# Antibody variants against a bacterial DUF488 domain-containing protein

This site on a bacterial DUF488 domain-containing protein mixes charged and hydrophobic side chains across helices and loops. A binder has to cover the nonpolar surface while leaving each charge either a partner or access to water. The binder here is an antibody Fv of 223 residues.

Target sequence: MKVYTVGTSKKNAEEFFGILKKADIEKIIDIRLNNRSQLLGFSKGQDLKYLCEKCHGIKYEYVPLLAPTKELLKKYQKDKDWSFYEAKFLRILESRPTIDIFQKTCGDVKNVCLLCSEPTPQHCHRRLVAEYIANHMDNVEIIHL

Starting design: VH: QVQLQESGPGLVKPSETLSLTCTVSGFSIINKGWHWVRQAPGKGLEWLGVIYSKGNTKYNTPFTSRLTISVDTSKNQFSLKLSSVTAADTAVYYCARLYNSEQSHWGQGTLVTVSS VL: EIVLTQSPDFQSVTPKEKVTITCRASQSVLYLLHWYQQKPDQSPKLLIKHAKDLVSGIPSRFSGSGSGTDFTLTINSLEAEDAATYYCQQTFYYPFTFGQGTKLEIK

Here is the predicted structure of the unmutated complex.
């Protein structure tokens, strides 16, 4: 199976969906803590679900169980301490049945994409989730879009 | 159809190691979490731990020093070893698939008695 | 560790009556709470997954409700075959935990 990641920031809808279609993404797993803000534009969860499913034939599911806690995200936004964030977020993933959550969400799809807001994966929980999955499941390839 | 079957000795001496194997049929154990649960006579259910096919484990806190769960993907099996057993470890031991399934799947259970 | 406390521990009931069993979690488990039935000398059988979702093949007289910390299993018209011990279980955080059980008997 291939686990892709994508960020919504610094992309318009044409770019975003073009990337997903080029990669043959079957399902978006939205792992943002909050996907309801009107400021998200096309990436607001309700609108993104509609655009994915009705306009592009891509399944969409919101899975905040794979998101950071509100406290951890707020702390990182204030101090930008990635080392602390990474360590704490990995402990959160270990405290939950993360692999079971992911597998239930995927069902039988082969090309799945983890979605967050950050433009790049280096300092984003989507990379940590993808790496955690690959370390705990067989035959997983990670691809950052 | 998925079936789980526990196997191993029904009697273990105190201070020795309890060893059980779960054989999974009708389904691959790859990329799934596989659990051990026990139930002492007349008592409730106690979760022991989980293993995934890459060997990653989580153990219930009281057992972290005595419990080893392992997996053999070539045989579609996973196993339990509990060291330094006492009479308190006498229980029915179940292997199970608890999460990420339309239905849970449990073995029929095997009674292990710790007695000299 | 998340403690699940069931109520009652034991109930003697008449067929056709409505039965309610509660499960309270020591902290939120969102919807990741499940209900099992166990008859003597049998493995536990999943009745309700994710607080409210009836498992395929389970009679519709069983239902579940609640979220967060307070959950309820309901049997709307008890049948003799429902005499068993019932357990709630959370799968939100490791370690997974079970309630202490509720034993139902037929009067």
């Amino acid at each position: 199976m291939k686990v892709y990641t994508v960020g919504t920031s610094k992309k318009n809808a044409e770019e975003f969906f073009g990337i997903l279609k080029k990669a043959d993404i079957e399902k978006i797993i939205d792992i943002r803590l909050n996907n309801r803000s009107q400021l998200l534009g096309f990436s607001k969860g309700q609108d993104l679900k509609y655009l994915c499913e009705k306009c592009h034939g891509i399944k969409y599911e919101y899975v905040p169980l794979l998101a950071p806690t509100k406290e951890l995200l707020k702390k990182y936004q204030k101090d930008k301490d990635w080392s602390f964030y990474e360590a704490k977020f990995l402990r959160i993933l270990e405290s939950r049945p993360t692999i079971d959550i992911f597998q239930k969400t995927c069902g039988d799809v082969k090309n799945v994409c983890l979605l967050c807001s950050e433009p790049t994966p280096q300092h984003c929980h989507r990379r940590l989730v993808a790496e955690y999955i690959a370390n705990h499941m067989d035959n997983v390839e990670i691809i950052h879009l | 159809q998925v079936q789980l079957q526990e196997s191993g000795p029904g009697l273990v001496k105190p201070s020795e190691t309890l060893s059980l194997t779960c054989t999974v049929s009708g389904f691959s154990i790859i990329n799934k979490g596989w659990h051990w649960v026990r139930q002492a006579p007349g008592k409730g259910l106690e979760w022991l731990g989980v293993i995934y096919s890459k060997g990653n484990t989580k153990y219930n806190t009281p057992f972290t020093s005595r419990l080893t769960i392992s997996v053999d993907t070539s045989k579609n099996q996973f196993s339990l070893k509990l060291s330094s057993v006492t009479a308190a470890d006498t229980a029915v031991y179940y292997c199970a698939r608890l999460y990420n399934s339309e239905q849970s799947h449990w073995g029929q259970g095997t009674l292990v008695t710790v007695s000299s | 560790e998340i403690v699940l406390t069931q109520s009652p521990d034991f109930q003697s009931v008449t067929p056709k009556e409505k039965v309610t069993i509660t499960c309270r979690a020591s902290q939120s488990v969102l919807y990741l709470l499940h209900w099992y039935q166990q008859k003597p000398d049998q493995s536990p059988k999943l009745l309700i997954k994710h607080a409210k979702d009836l498992v395929s093949g389970i009679p519709s007289r069983f239902s579940g409700s609640g979220s967060g910390t307070d959950f309820t299993l309901t049997i709307n018209s008890l049948e003799a075959e429902d005499a068993a011990t019932y357990y709630c279980q959370q799968t939100f955080y490791y370690p997974f935990t079970f309630g202490q059980g509720t034993k139902l008997e037929i009067k």

All structures and effects on binding described here are computed, so they are plausible estimates rather than measurements. Binder residues carry H: or L: for the heavy or light chain, and target residues have no prefix. Numbering is sequential along each chain and follows no antibody scheme.

In the starting design, the heavy chain meets the target helix around D100 and the stretch around M137. The light chain lies against L65 and the segment from S95 to P97.

## The L65 patch and the Q103–K104 helix

The first candidate, L:L30->F, replaces a leucine that rests against target L65. The predicted result is that binding deteriorates. No reliable pose emerges, so it is only a guess that the larger, rigid ring fits poorly beside L65. The starting design remains the running best.

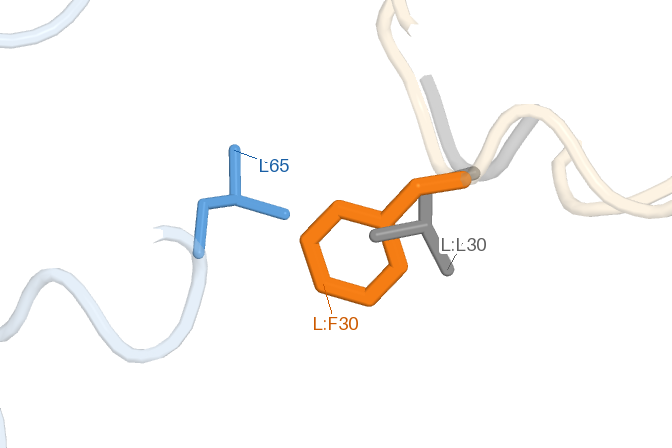
L:L30->F beside target L65, with the old side chain in gray, the new one in orange and the target residue in blue. Only one of the repeated predictions is pictured each time, with dashes for its possible hydrogen bonds; the text follows the consensus of the predictions, so the two can differ.

H:G33->R/H:N100->Y/L:F92->K alters a glycine that grazes target D100, an asparagine hydrogen-bonded to Q103 and the K104 backbone, and a phenylalanine against L65. This candidate is expected to associate less readily than the running best and is dropped. Its placement is uncertain. Added bulk near the helix or a charge beside L65 could be responsible, but the effects cannot be separated.

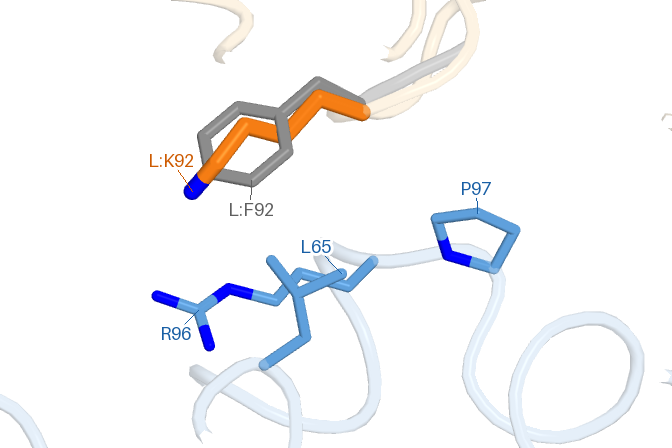
L:F92->K near target L65, R96 and P97, with the variant laid onto the earlier design's pose.

In H:N31->H/L:H50->D, the original asparagine contacts Q103, M137 and D138, and the original histidine lies against K104. The pair is predicted to be detrimental to binding and is not kept. An aspartate could in principle pair with K104, but there is no dependable structure to show this or to explain the loss.

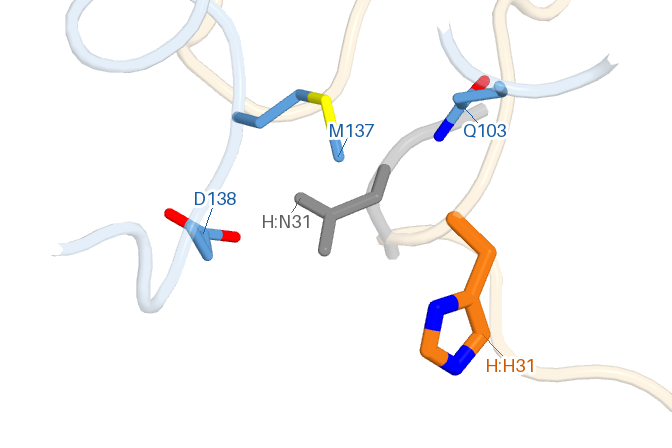
H:N31->H near target Q103, M137 and D138, superimposed on the earlier design's pose.

## CDR-L3, CDR-H3 and neighboring loops

L:Y93->V replaces a tyrosine that leans on target S95 and R96. In its presence, modelled binding appears greatly enhanced, and this candidate becomes the running best. The valine only brushes those residues, while L:L30 and L:Y31 stop packing against L65, and H:N100 against target D100. Lost contacts do not explain a gain, though the smaller side chain may let the Fv settle with less strain.

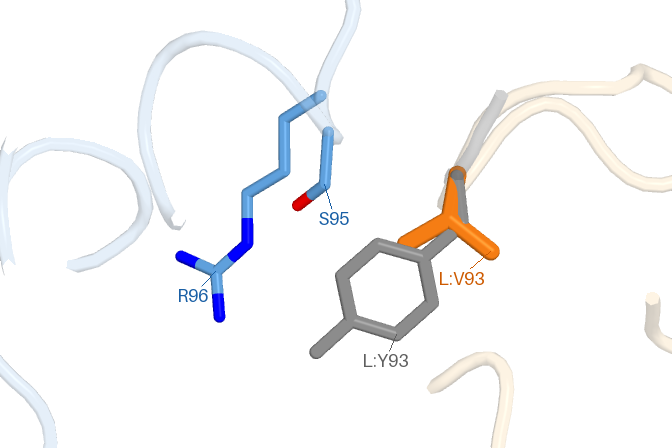
L:Y93->V beside target S95 and R96.

H:N100->D/L:L32->V changes an asparagine that now has no stable contact and a leucine that touches L65. Compared with the running best, it produces tighter predicted binding, and both replacements are carried forward. The valine still meets L65, and the aspartate skims K104. Elsewhere, H:K54 gains a salt bridge to D138, L:Y31 returns to L65, and H:N56 stops packing against H136. Better charge pairing may contribute, but neither replacement can be credited alone.

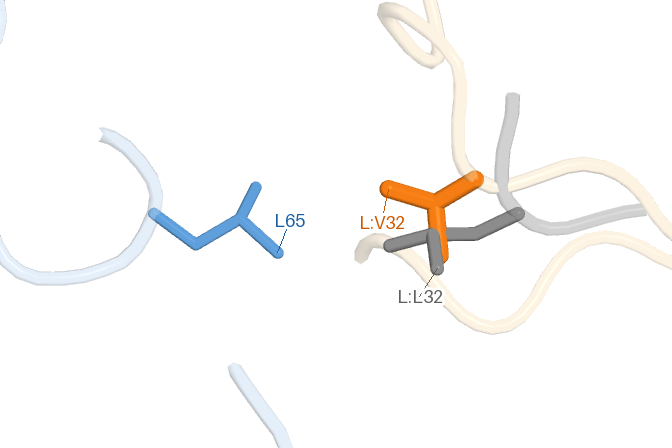
L:L32->V beside target L65.

H:S101->G/L:V93->I removes a serine side chain lying against K104 and enlarges the valine near S95 and R96. The computed interaction roughly matches that of the running best, which stays in place. The glycine makes only glancing contact with K104, and the isoleucine is as peripheral as the valine, suggesting that neither position bears much load.

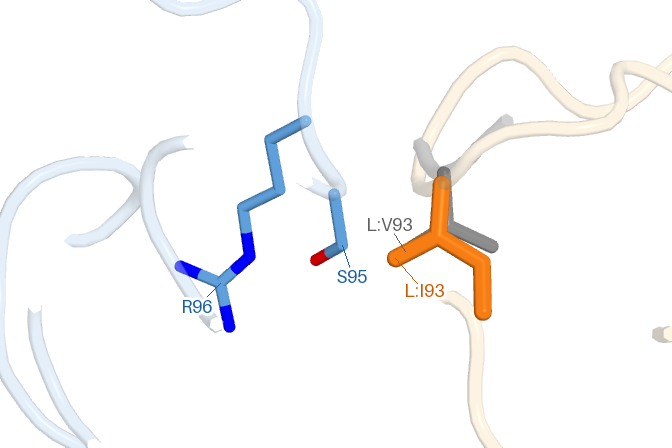
L:V93->I beside target S95 and R96.

L:T91->N exchanges a threonine at the fringe of P97 for another small polar residue. The prediction is that binding holds about steady, and the running best is unchanged. The asparagine also scarcely reaches P97, which probably explains the lack of effect.

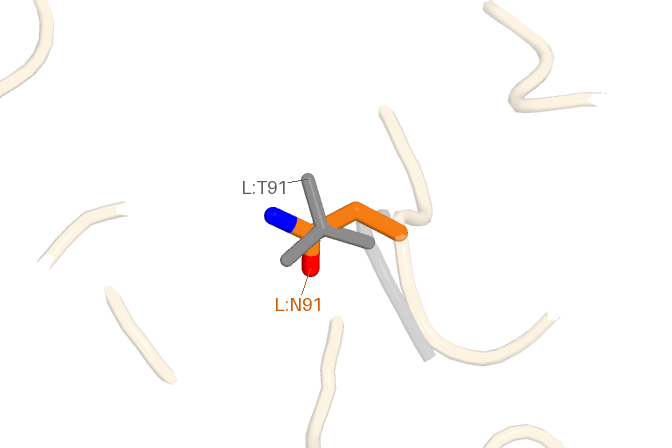
L:T91->N, with no target residue close enough to be drawn.

H:G33->A/H:D100->E/L:Y94->L alters a glycine whose backbone bonds to target D100, the aspartate near K104, and a tyrosine that covers R96 and P97 while bonding backbone to backbone with S95. The candidate is modelled as associating less readily than the running best and is set aside. The leucine and glutamate keep their predecessors' contacts, but the backbone bond at H:33 moves to Q103. H:Y52 loses its packing against target D100 and H:K54 its salt bridge, although new hydrogen bonds form to D100, A134 and D138. The added methyl may shift the heavy chain, but it is not tested alone.

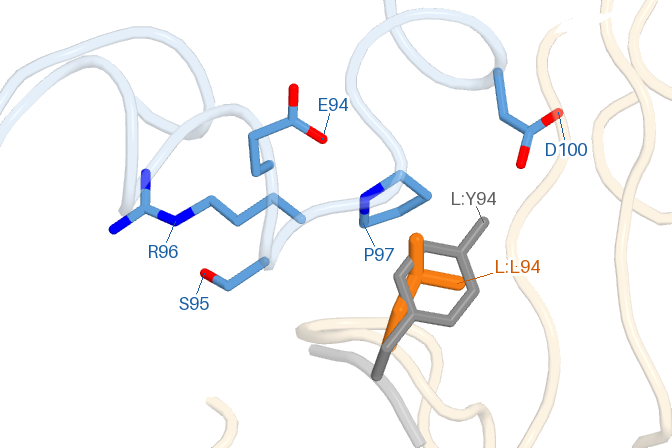
L:Y94->L with target E94, S95, R96, P97 and D100.

H:S101->Q/L:F92->I/L:V93->L replaces the serine against K104, a phenylalanine spanning L65 and R96, and the valine near S95. This combination is predicted to be strongly detrimental and is discarded. The isoleucine keeps only L65, the leucine presses on S95, and the glutamine grazes K104 and G107. The salt bridge from H:R97 to target D100 disappears, as does the packing of L:Y31 against L65. Loss of the ring and the salt bridge plausibly matters, though no single replacement can be blamed.

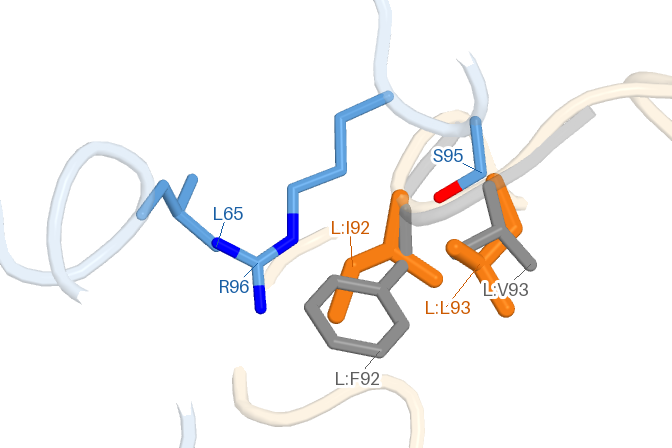
L:F92->I/L:V93->L with target L65, S95 and R96.

H:S104->I/L:V32->L/L:T91->N changes a serine with no lasting target contact, returns the valine against L65 to leucine, and again replaces the threonine near P97. Computed binding appears enhanced, and all three replacements enter the running best. Their contacts resemble the old ones, while H:N31 loses its backbone bond to Q103 and L:Y31 leaves L65, so the interface offers no clear explanation. Because L:T91->N was about neutral alone, the gain probably involves one or both of the others.

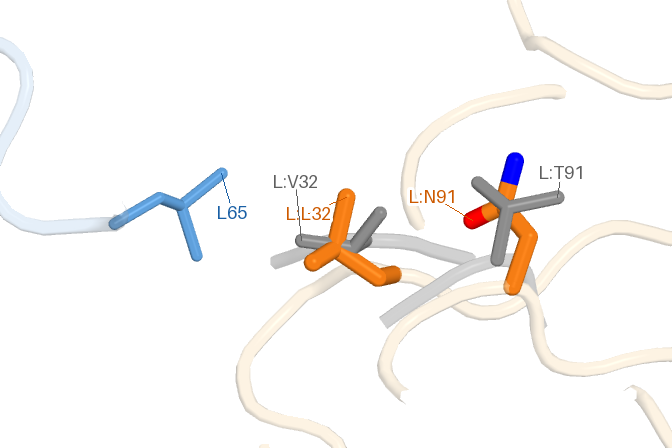
L:V32->L/L:T91->N with target L65.

## Around P97, D138 and D100

L:Y94->S replaces the tyrosine that lies over R96 and P97 and bonds to the S95 backbone. It produces much looser predicted binding than the running best, so the tyrosine stays. The complex cannot be placed with confidence. Serine could still supply the backbone bond, which suggests that this position also needs a large side chain to cover the proline and the arginine's aliphatic stem.

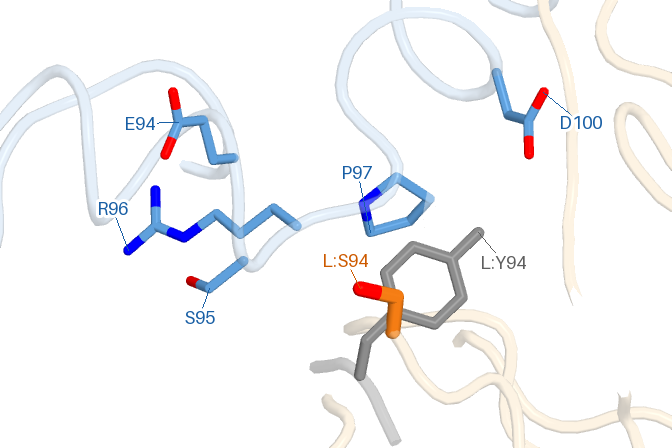
L:Y94->S with target E94, S95, R96, P97 and D100.

H:K54->Y replaces a lysine that runs along H136 and M137 and forms a salt bridge with D138. The expected interaction is far weaker than that of the running best, which keeps its lysine. The tyrosine contacts only H136. A neutral, rigid ring apparently cannot stand in for a flexible chain that delivers a positive charge to this loop.

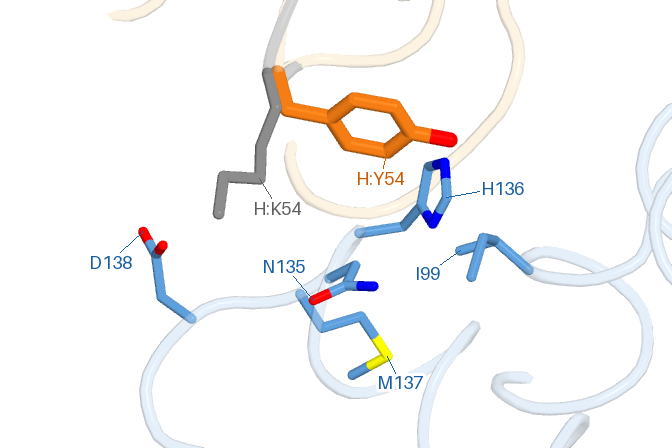
H:K54->Y with target I99, N135, H136, M137 and D138.

H:G33->K puts a lysine where the glycine backbone bonds to target D100. Predicted binding deteriorates sharply, and the glycine is retained. No trustworthy pose results. Although lysine complements aspartate in charge, such a close backbone approach probably leaves no room for it.

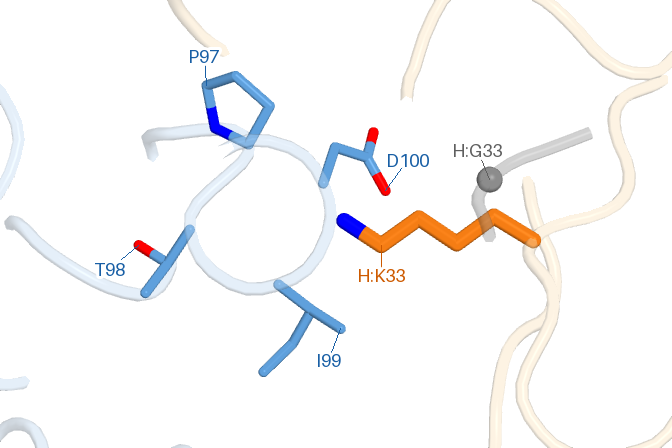
H:G33->K with target P97, T98, I99 and D100.

H:G33->N/L:L30->D changes the same glycine and a leucine now only lightly touching L65. This candidate is predicted to associate far less readily than the running best and is not adopted. The new aspartate stays at the edge of L65. The asparagine packs against and bonds to target D100, but H:Y52 loses both its hydrogen bond and its packing there, and H:K54 loses its salt bridge. New contacts with Q103, A134 and H136 seem not to compensate. A likely reading is that the asparagine displaces H:Y52 from D100.

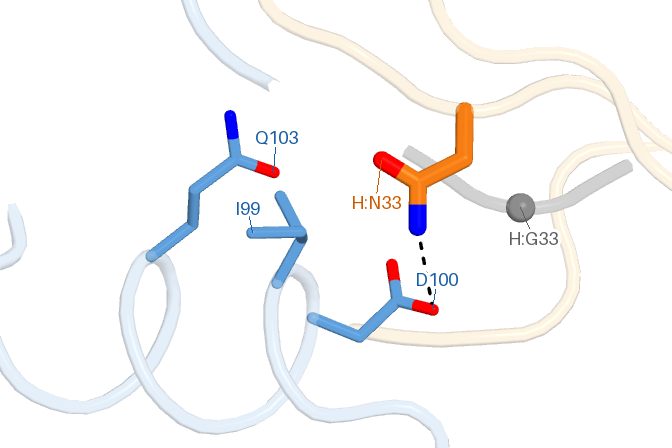
H:G33->N with target I99, D100 and Q103.

## The rim of the interface

H:E102->D/L:L30->D/L:D53->E changes the leucine at the margin of L65 and two acidic residues without persistent target contacts. The set is predicted to be roughly neutral, leaving the running best as it is. The exchanged acids remain unengaged, and L:D30 just reaches L65. This tolerance points to H:G33->N as the more likely cause of the preceding loss.

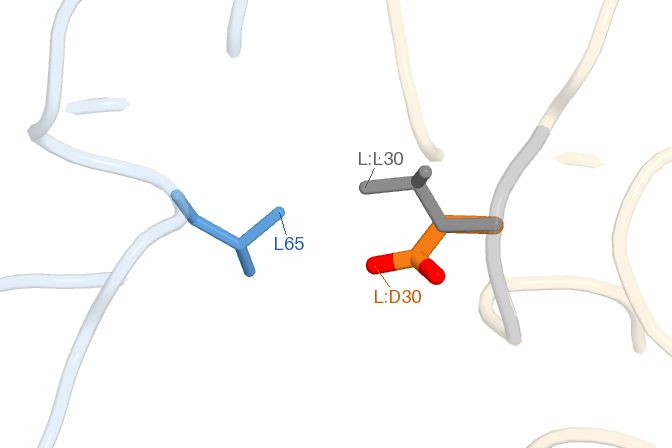
L:L30->D beside target L65.

## The whole interface

The best design overall carries H:N100->D/H:S104->I/L:T91->N/L:Y93->V. It is predicted to bind far better than the starting design, and its interface is modelled with confidence.

Final design: VH: QVQLQESGPGLVKPSETLSLTCTVSGFSIINKGWHWVRQAPGKGLEWLGVIYSKGNTKYNTPFTSRLTISVDTSKNQFSLKLSSVTAADTAVYYCARLYDSEQIHWGQGTLVTVSS VL: EIVLTQSPDFQSVTPKEKVTITCRASQSVLYLLHWYQQKPDQSPKLLIKHAKDLVSGIPSRFSGSGSGTDFTLTINSLEAEDAATYYCQQNFVYPFTFGQGTKLEIK

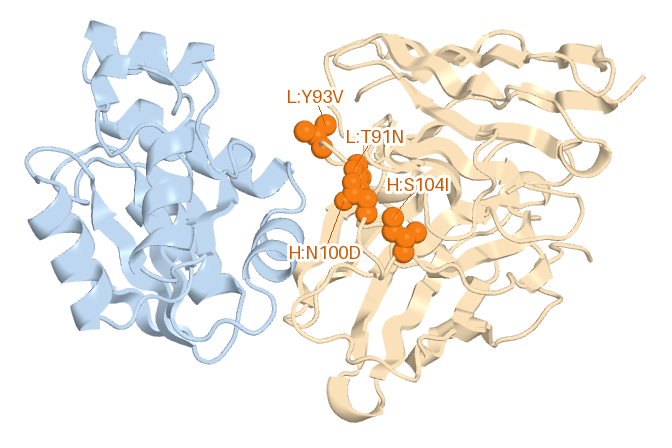
The final complex, with the target in pale blue, the binder in pale orange and the side chains that differ from the start as orange spheres.

The predictions favor a heavy chain that gives the target's acidic residues partners. Target D100 takes a salt bridge from H:R97 and hydrogen bonds from H:Y52 and the H:G33 backbone, while H:K54 pairs with D138 and H:K58 with E94. Aromatic side chains cover much of the rest: H:Y99 lies across P97, D100, I101 and K104, L:Y94 and L:F96 meet P97, and L:F92 spans L65 and R96. Either leucine or valine at L:32 can contact L65.

At L:93, the predictions prefer a compact, branched side chain such as valine to tyrosine. They favor glycine at H:33, since every candidate with a side chain there fares worse. They also argue against trading the charge of H:K54 for a ring, shrinking L:Y94 to serine or placing phenylalanine at L:30, and, less conclusively, against giving up the ring of L:F92.